# Design review: a minibinder for a Burkholderia DUF1488 protein

The target was a DUF1488 family protein from Burkholderia, or possibly one domain of it.

Target sequence: MDSGSLVWAGVPHNSDGVVFQVRVGRGLQRFHVARTVLEKALDLERLASDARQLECFYEQLSSILSVARKARSKAKADTVSLNIADFLRTSNARAGQDSAAAMRRAP

Starting binder sequence: SYIFDVEPDSPIYPKRRGDFIVYWRPFLLRKKGTKEASIIWLAFPSDRELSEKEAEELFDIHLKDEIEYIEENQ

The two are predicted to dock like this:
């Protein structure tokens, strides 16, 4: 479910979320998911370190890539920003199942 | 980069996540002509184990991409 297309991810020096690049066909598309999006839609704790932002990104990778795929088809920009609303629709459909199950099923 | 001095802040850390390995590394980023410094983190997935040289080369490539993004969004 992760696309084998994720090329890299990183946290910019202003600590505002995660920037990542995905291979699309023969090209590349850069995306940004802001810290507030990670916090409000993807279970990131407040005041998280850069390492935690990136860890959260990889924990939520399949959800993020699904949203990115949809956002790319609608936007034509060098960097496509992912919005809270993009995740809330997906989150609403899965919130009670994925979040609770993940917490209760720890190793 | 004409704006930043950048150097690794640790060795490369491989972490297995299911069917792939994620390679992680922090970098110390210093803005030239100032005392401003920060840590940035990069990571990338691989479906195979990489030699240290291969991983270093990929980090160099991705670091340039990240620095470009930072400079564009100053």

All structures and binding changes described here were computed predictions, not experimental observations.

## 1. Aspartate 65 to isoleucine

Mutating aspartate 65 to isoleucine in the binder's helix was predicted to destabilize the complex relative to the starting design, which remained the baseline. Asp65 had rested against target Trp8, whereas the variant could not be placed reliably on the target. Isoleucine's branched side chain may have suited this helical site less well than a small polar one.

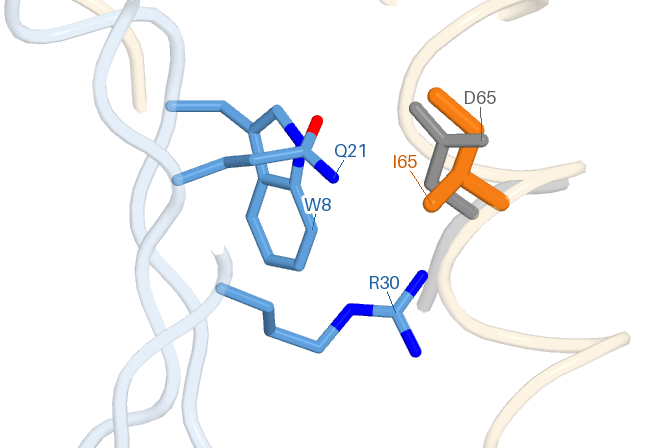
Aspartate 65 (gray) to isoleucine (orange), overlaid on the earlier pose, with target Trp8, Gln21 and Arg30 in blue. The close-ups each come from a single predicted structure, whose polar contacts are dashed; a bond that most other predictions lack is treated as absent in the text.

## 2. Tryptophan 41 to alanine, proline 45 to valine

Changing tryptophan 41 to alanine and proline 45 to valine, both in the binder's fourth strand, gave a predicted loss, and neither was kept. Trp41 had formed a backbone hydrogen bond with target Val11, while Pro45 lay against target Leu6. The variant had no dependable pose. Alanine can make the same backbone bond, so lost bulk or rigidity seemed likelier causes, though the mutations could not be separated.

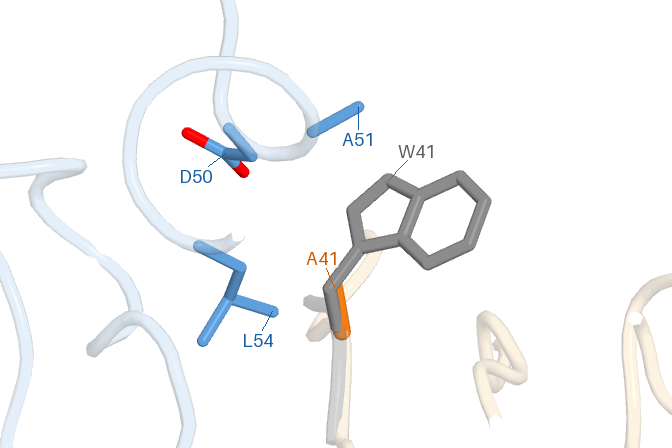
Tryptophan 41 to alanine, with target Asp50, Ala51 and Leu54.

## 3. Tyrosine 69 to glutamine

The helix mutation tyrosine 69 to glutamine was predicted to destabilize the complex and was dropped. Tyr69 had spanned target Pro12, Val19 and Arg30; with glutamine, the binding arrangement became uncertain. A broad ring probably covered this patch better than a narrow, flexible amide.

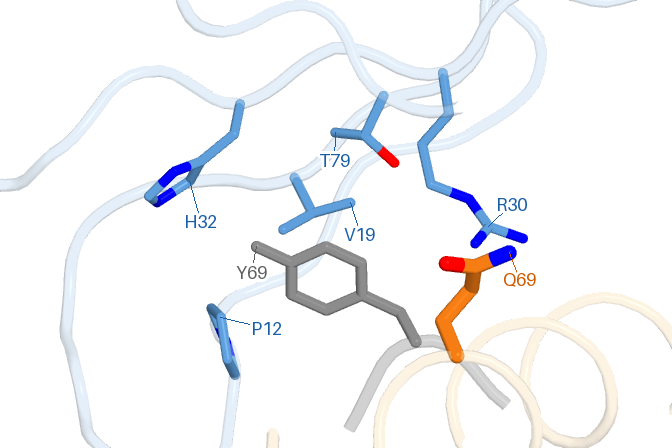
Tyrosine 69 to glutamine, overlaid on the earlier pose, with target Pro12, Val19, Arg30, His32 and Thr79.

## 4. Valine 22 to methionine, tyrosine 69 to glutamine

Pairing valine 22 to methionine, in the third strand, with tyrosine 69 to glutamine produced a predicted loss, leaving the baseline unchanged. Val22 had contacted target Tyr58, and Tyr69 the patch around target Val19, but no reliable pose emerged for their replacements. Because glutamine was unfavorable alone, methionine's own effect remained unknown.

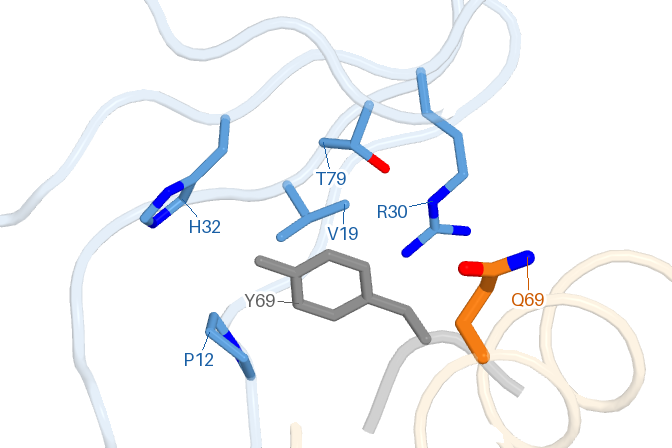
Tyrosine 69 to glutamine, with target Pro12, Val19, Arg30, His32 and Thr79.

## 5. Phenylalanine 20 to glutamate, valine 22 to leucine

Predicted stability was about the same after mutating phenylalanine 20 to glutamate and valine 22 to leucine, so this third-strand pair was not adopted. Phe20 had grazed target Leu61, and Glu20 grazed target Tyr58 instead. Leu22 preserved valine's contact with Tyr58, although binder Trp24 lost its own. The similar hydrophobic side chain apparently served the same role.

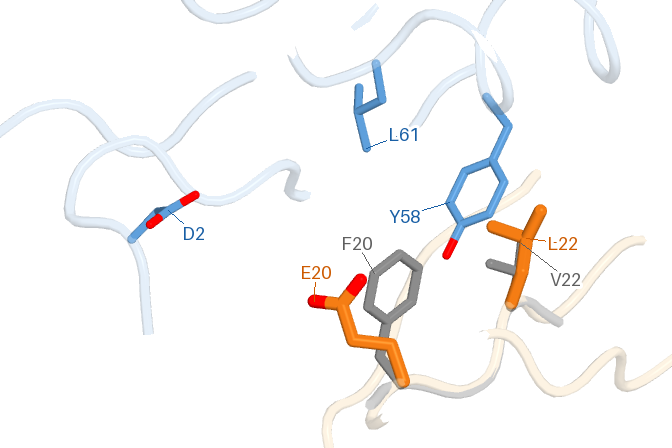
Phenylalanine 20 to glutamate and valine 22 to leucine, with target Asp2, Tyr58 and Leu61.

## 6. Arginine 17 to lysine, aspartate 65 to leucine

Together, arginine 17 to lysine in the second strand and aspartate 65 to leucine in the helix were predicted to destabilize the complex, and both were discarded. Arg17 had leaned on target Tyr58 and Asp65 on target Trp8; the new contacts could not be modelled with confidence. The loss echoed that with isoleucine at 65, but lysine could also have contributed.

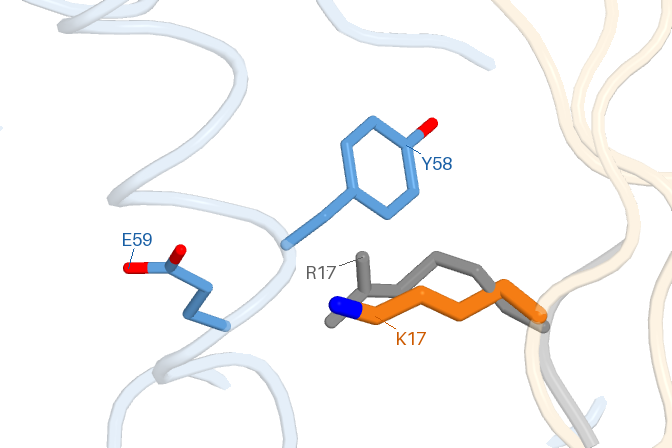
Arginine 17 to lysine, overlaid on the earlier pose, with target Tyr58 and Glu59.

## 7. Glutamate 49 to proline

Glutamate 49 to proline made no appreciable predicted difference and was not retained. Neither residue held a steady contact with the target, and this binder loop seemed to tolerate proline's restricted backbone.

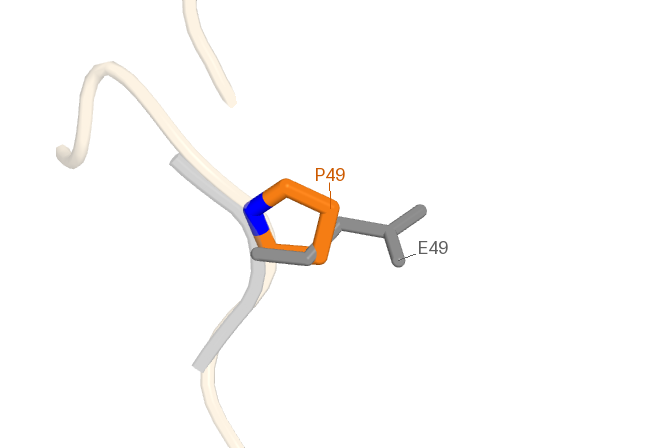
Glutamate 49 to proline, with no target residue close enough to draw.

## 8. Leucine 29 to asparagine, aspartate 65 to leucine

A predicted loss followed the mutation of leucine 29 to asparagine and aspartate 65 to leucine, so the baseline stood. Leu29, in the third strand, had touched target His13, and Asp65 target Trp8. The variant's placement was uncertain. A hydrophobic residue at 65 again accompanied a loss, although removing leucine from beside His13 may also have mattered.

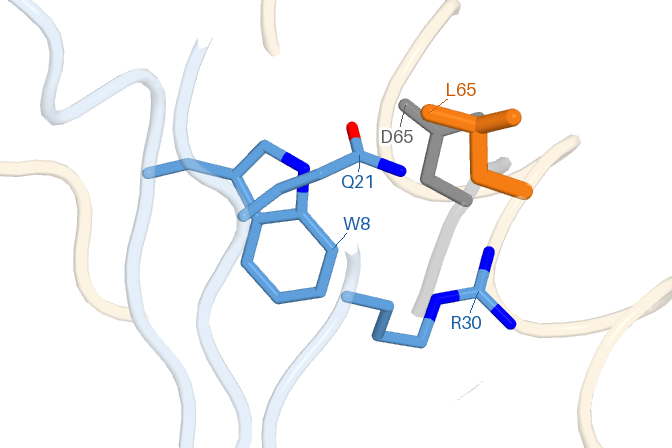
Aspartate 65 to leucine, overlaid on the earlier pose, with target Trp8, Gln21 and Arg30.

## 9. Glutamate 72 to methionine

Changing glutamate 72 to methionine, near the helix's end, was essentially neutral in the prediction and was not carried forward. Glu72's salt bridge with target Arg30 disappeared, and Met72 found no steady partner. Meanwhile, binder Trp24 reached target Ala51, and binder Tyr69 gained a hydrogen bond to target Thr79. Either the bridge contributed little or these contacts offset its removal.

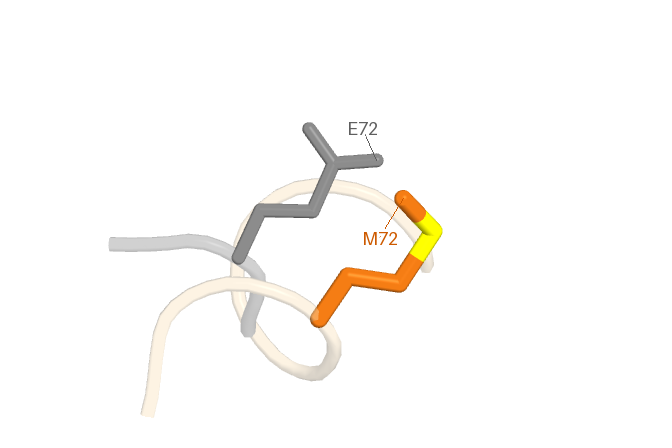
Glutamate 72 to methionine, with the old binder overlaid on the new pose and no target residue near enough to draw.

## 10. Phenylalanine 44 to glutamine

Phenylalanine 44 to glutamine, in the fourth strand, left predicted stability roughly level, and the baseline stayed. Phe44 had packed against target Trp8, whereas Gln44 only brushed target Val7, Trp8 and Tyr58. Binder Trp24 traded target Tyr58 for Ala51, and binder Glu72 approached the similarly charged target Asp78. The ring at 44 appeared dispensable.

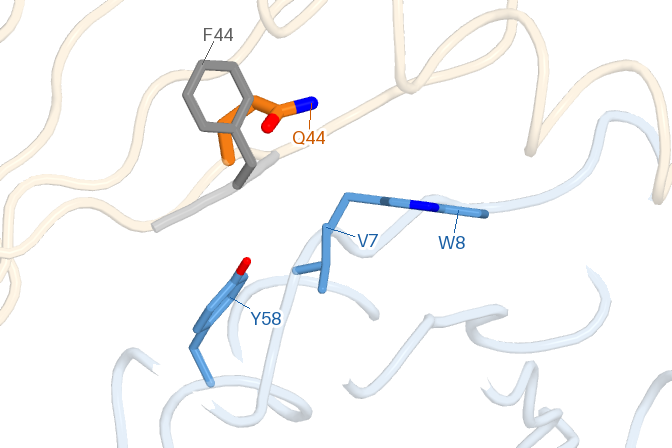
Phenylalanine 44 to glutamine, with target Val7, Trp8 and Tyr58.

## 11. Aspartate 9 to alanine, phenylalanine 59 to alanine

Mutating aspartate 9 to alanine in a binder loop and phenylalanine 59 to alanine in the helix was predicted to stabilize the complex, and this variant became the baseline. Neither position contacted the target steadily before or after. Elsewhere, binder Trp41 gained packing against target Val11 and binder Tyr69 a hydrogen bond to target Thr79, while binder Trp24 left target Tyr58. The benefit was presumably indirect and could not be assigned to either mutation.

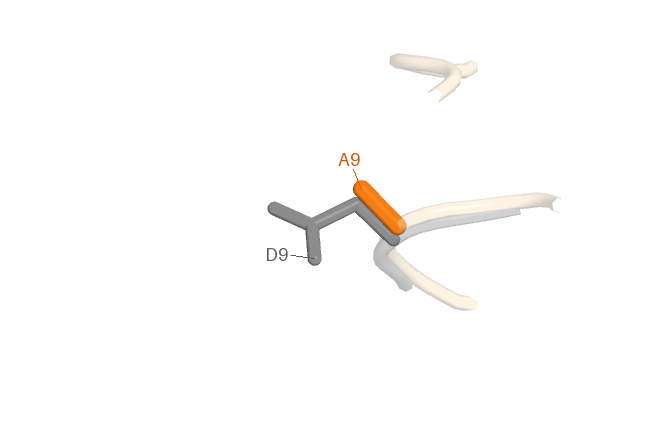
Aspartate 9 to alanine, with no target residue within drawing range.

## 12. Arginine 17 to methionine, histidine 62 to tryptophan

Arginine 17 to methionine, combined with histidine 62 to tryptophan in the helix, brought a predicted loss and was set aside. Arg17 had contacted target Tyr58 and Glu59, but Met17 kept only Tyr58. Trp62 retained histidine's contact with target Trp8 and added Val7. Removing a positive charge near Glu59 may have been costly, though the bulkier ring could equally have been responsible.

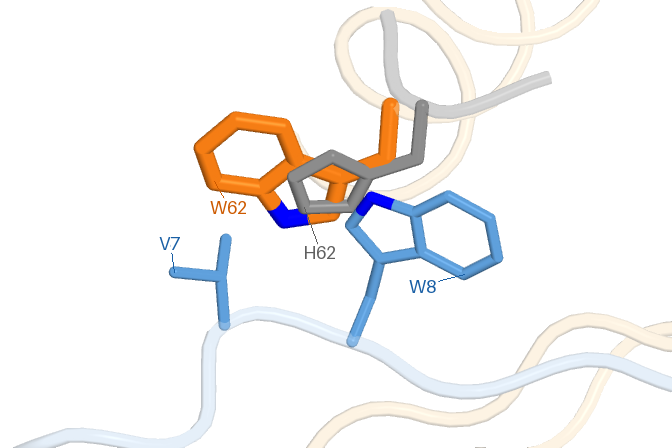
Histidine 62 to tryptophan, with target Val7 and Trp8.

## 13. Glutamate 66 to asparagine

The helix mutation glutamate 66 to asparagine gave a large predicted gain and joined the baseline. Asn66 stayed against target Trp8 but gave up glutamate's salt bridge with target Arg30. Binder Leu29, Asp65 and Tyr69 picked up contacts with target His13, Trp8 and Val19, respectively, while Tyr69 lost its hydrogen bond to target Thr79. An uncharged side chain may have been easier to bury beside Trp8, outweighing the bridge.

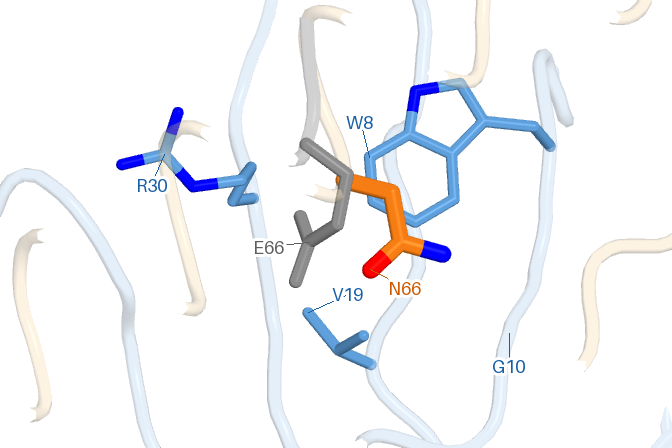
Glutamate 66 to asparagine, with target Trp8, Gly10, Val19 and Arg30.

## 14. Proline 45 to alanine

Proline 45 to alanine was predicted to destabilize the complex severely, so proline stayed. Its ring had sat against target Leu6, and the alanine variant had no trustworthy pose. As the earlier valine-containing variant also suggested, proline may have supplied both a close fit and a useful constraint on the fourth strand.

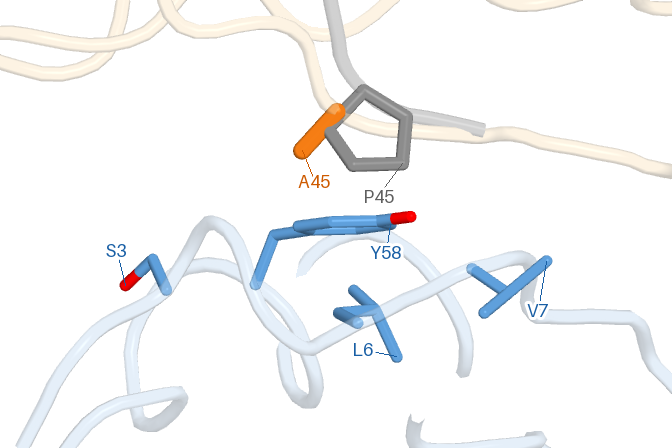
Proline 45 to alanine, with target Ser3, Leu6, Val7 and Tyr58.

## 15. Asparagine 66 to tyrosine, tyrosine 69 to lysine

A large predicted loss came from asparagine 66 to tyrosine with tyrosine 69 to lysine, and neither was kept. Tyr66 added target Pro12 to the existing Trp8 contact. Where Tyr69 had covered target Pro12, Val19, Arg30 and Thr79, Lys69 met only Arg30, bringing positive charges together. Binder Asp65 gained a hydrogen bond to target Gln21, but binder Arg17 lost target Tyr58 and Glu59, and binder Ile40 lost Pro12. Repulsion and reduced coverage at 69 were plausible causes, although Tyr66 was never tested alone.

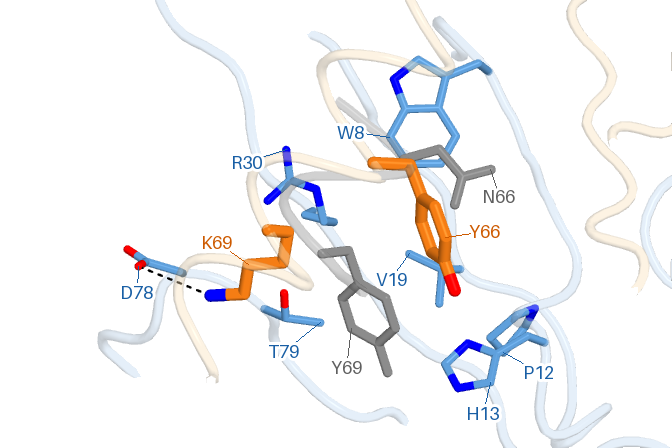
Tyrosine 69 to lysine and asparagine 66 to tyrosine, with target Trp8, Pro12, His13, Val19, Arg30, Asp78 and Thr79.

## 16. Lysine 15 to phenylalanine

In the second strand, lysine 15 to phenylalanine was predicted to destabilize the complex greatly and was rejected. Lys15 had formed a salt bridge with target Glu55, whereas Phe15 made no lasting contact. Binder Ala43 also lost its backbone hydrogen bond to target Tyr58. New contacts from binder Trp41 to target Leu54 and binder Ile70 to target His13 did not compensate, suggesting that this charge pair mattered.

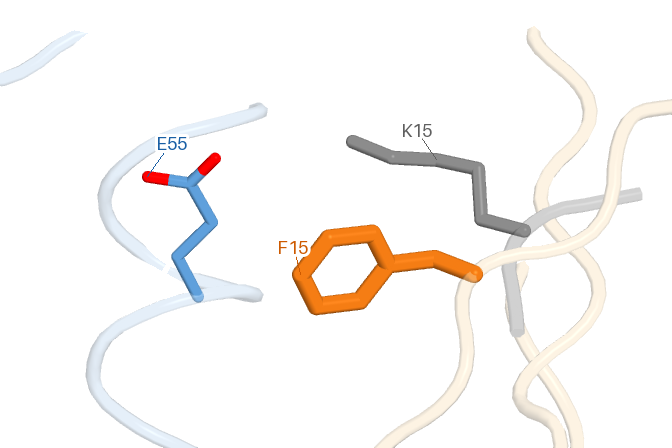
Lysine 15 to phenylalanine, with target Glu55.

## 17. Asparagine 66 to phenylalanine

Mutating asparagine 66 to phenylalanine was predicted to stabilize the complex strongly, making this variant the baseline. Asn66 had packed only against target Trp8, while Phe66 extended across Trp8, Gly10, Val11 and Pro12. The ring probably preserved the advantage of an uncharged residue while covering more of this largely nonpolar stretch.

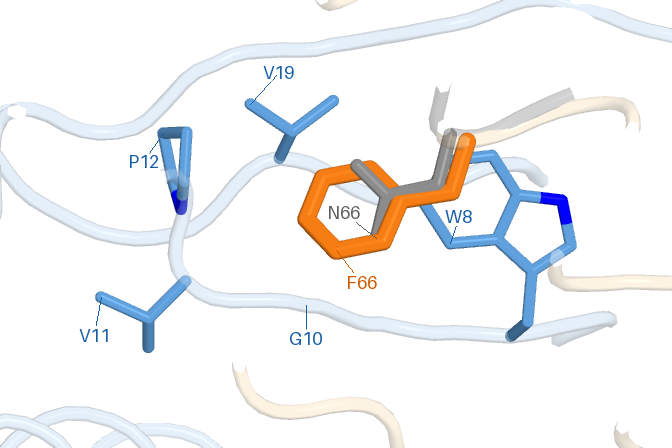
Asparagine 66 to phenylalanine, with target Trp8, Gly10, Val11, Pro12 and Val19.

## The resulting design and what the predictions favored

The best design, variant 17, carried aspartate 9 to alanine, phenylalanine 59 to alanine and glutamate 66 to phenylalanine. It showed a large predicted gain over the start and a confidently modelled interface.

Final binder sequence: SYIFDVEPASPIYPKRRGDFIVYWRPFLLRKKGTKEASIIWLAFPSDRELSEKEAEELADIHLKDFIEYIEENQ

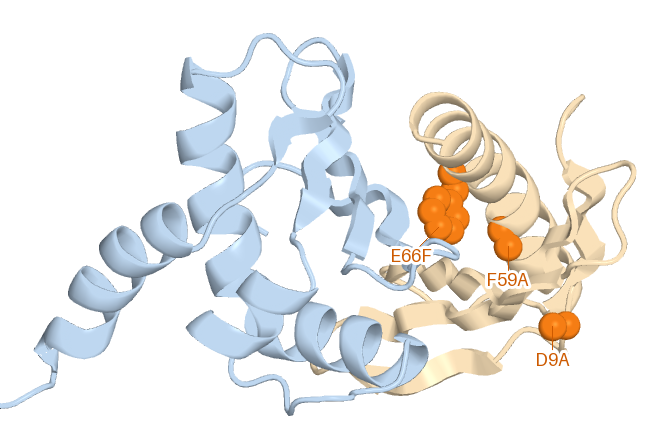
The whole final complex, with the target in pale blue, the binder in pale orange and side chains differing from the start as orange spheres.

The predictions favored a binder whose fourth strand paired with the target, through backbone hydrogen bonds from Trp41 and Ala43 to target Val11 and Ala9. Binder Leu42, Phe44, His62, Asp65 and Phe66 surrounded target Trp8. The clearest side-chain preferences were an uncharged residue at 66, with phenylalanine the best tried; proline at 45 against target Leu6; lysine at 15 opposite target Glu55; and tyrosine at 69 over target Val19 and Arg30. Arginine at 17, beside target Tyr58 and Glu59, seemed worth keeping, though it was changed only in paired mutations.

The predictions argued against hydrophobic replacements for Asp65, glutamine or probably lysine at 69, and removal of Pro45 or Lys15. Binder positions 20, 22, 44, 49 and 72 tolerated certain changes without benefit. Salt bridges needed individual judgment: the one to target Glu55 appeared important, whereas either bridge to target Arg30 could be given up without a predicted loss.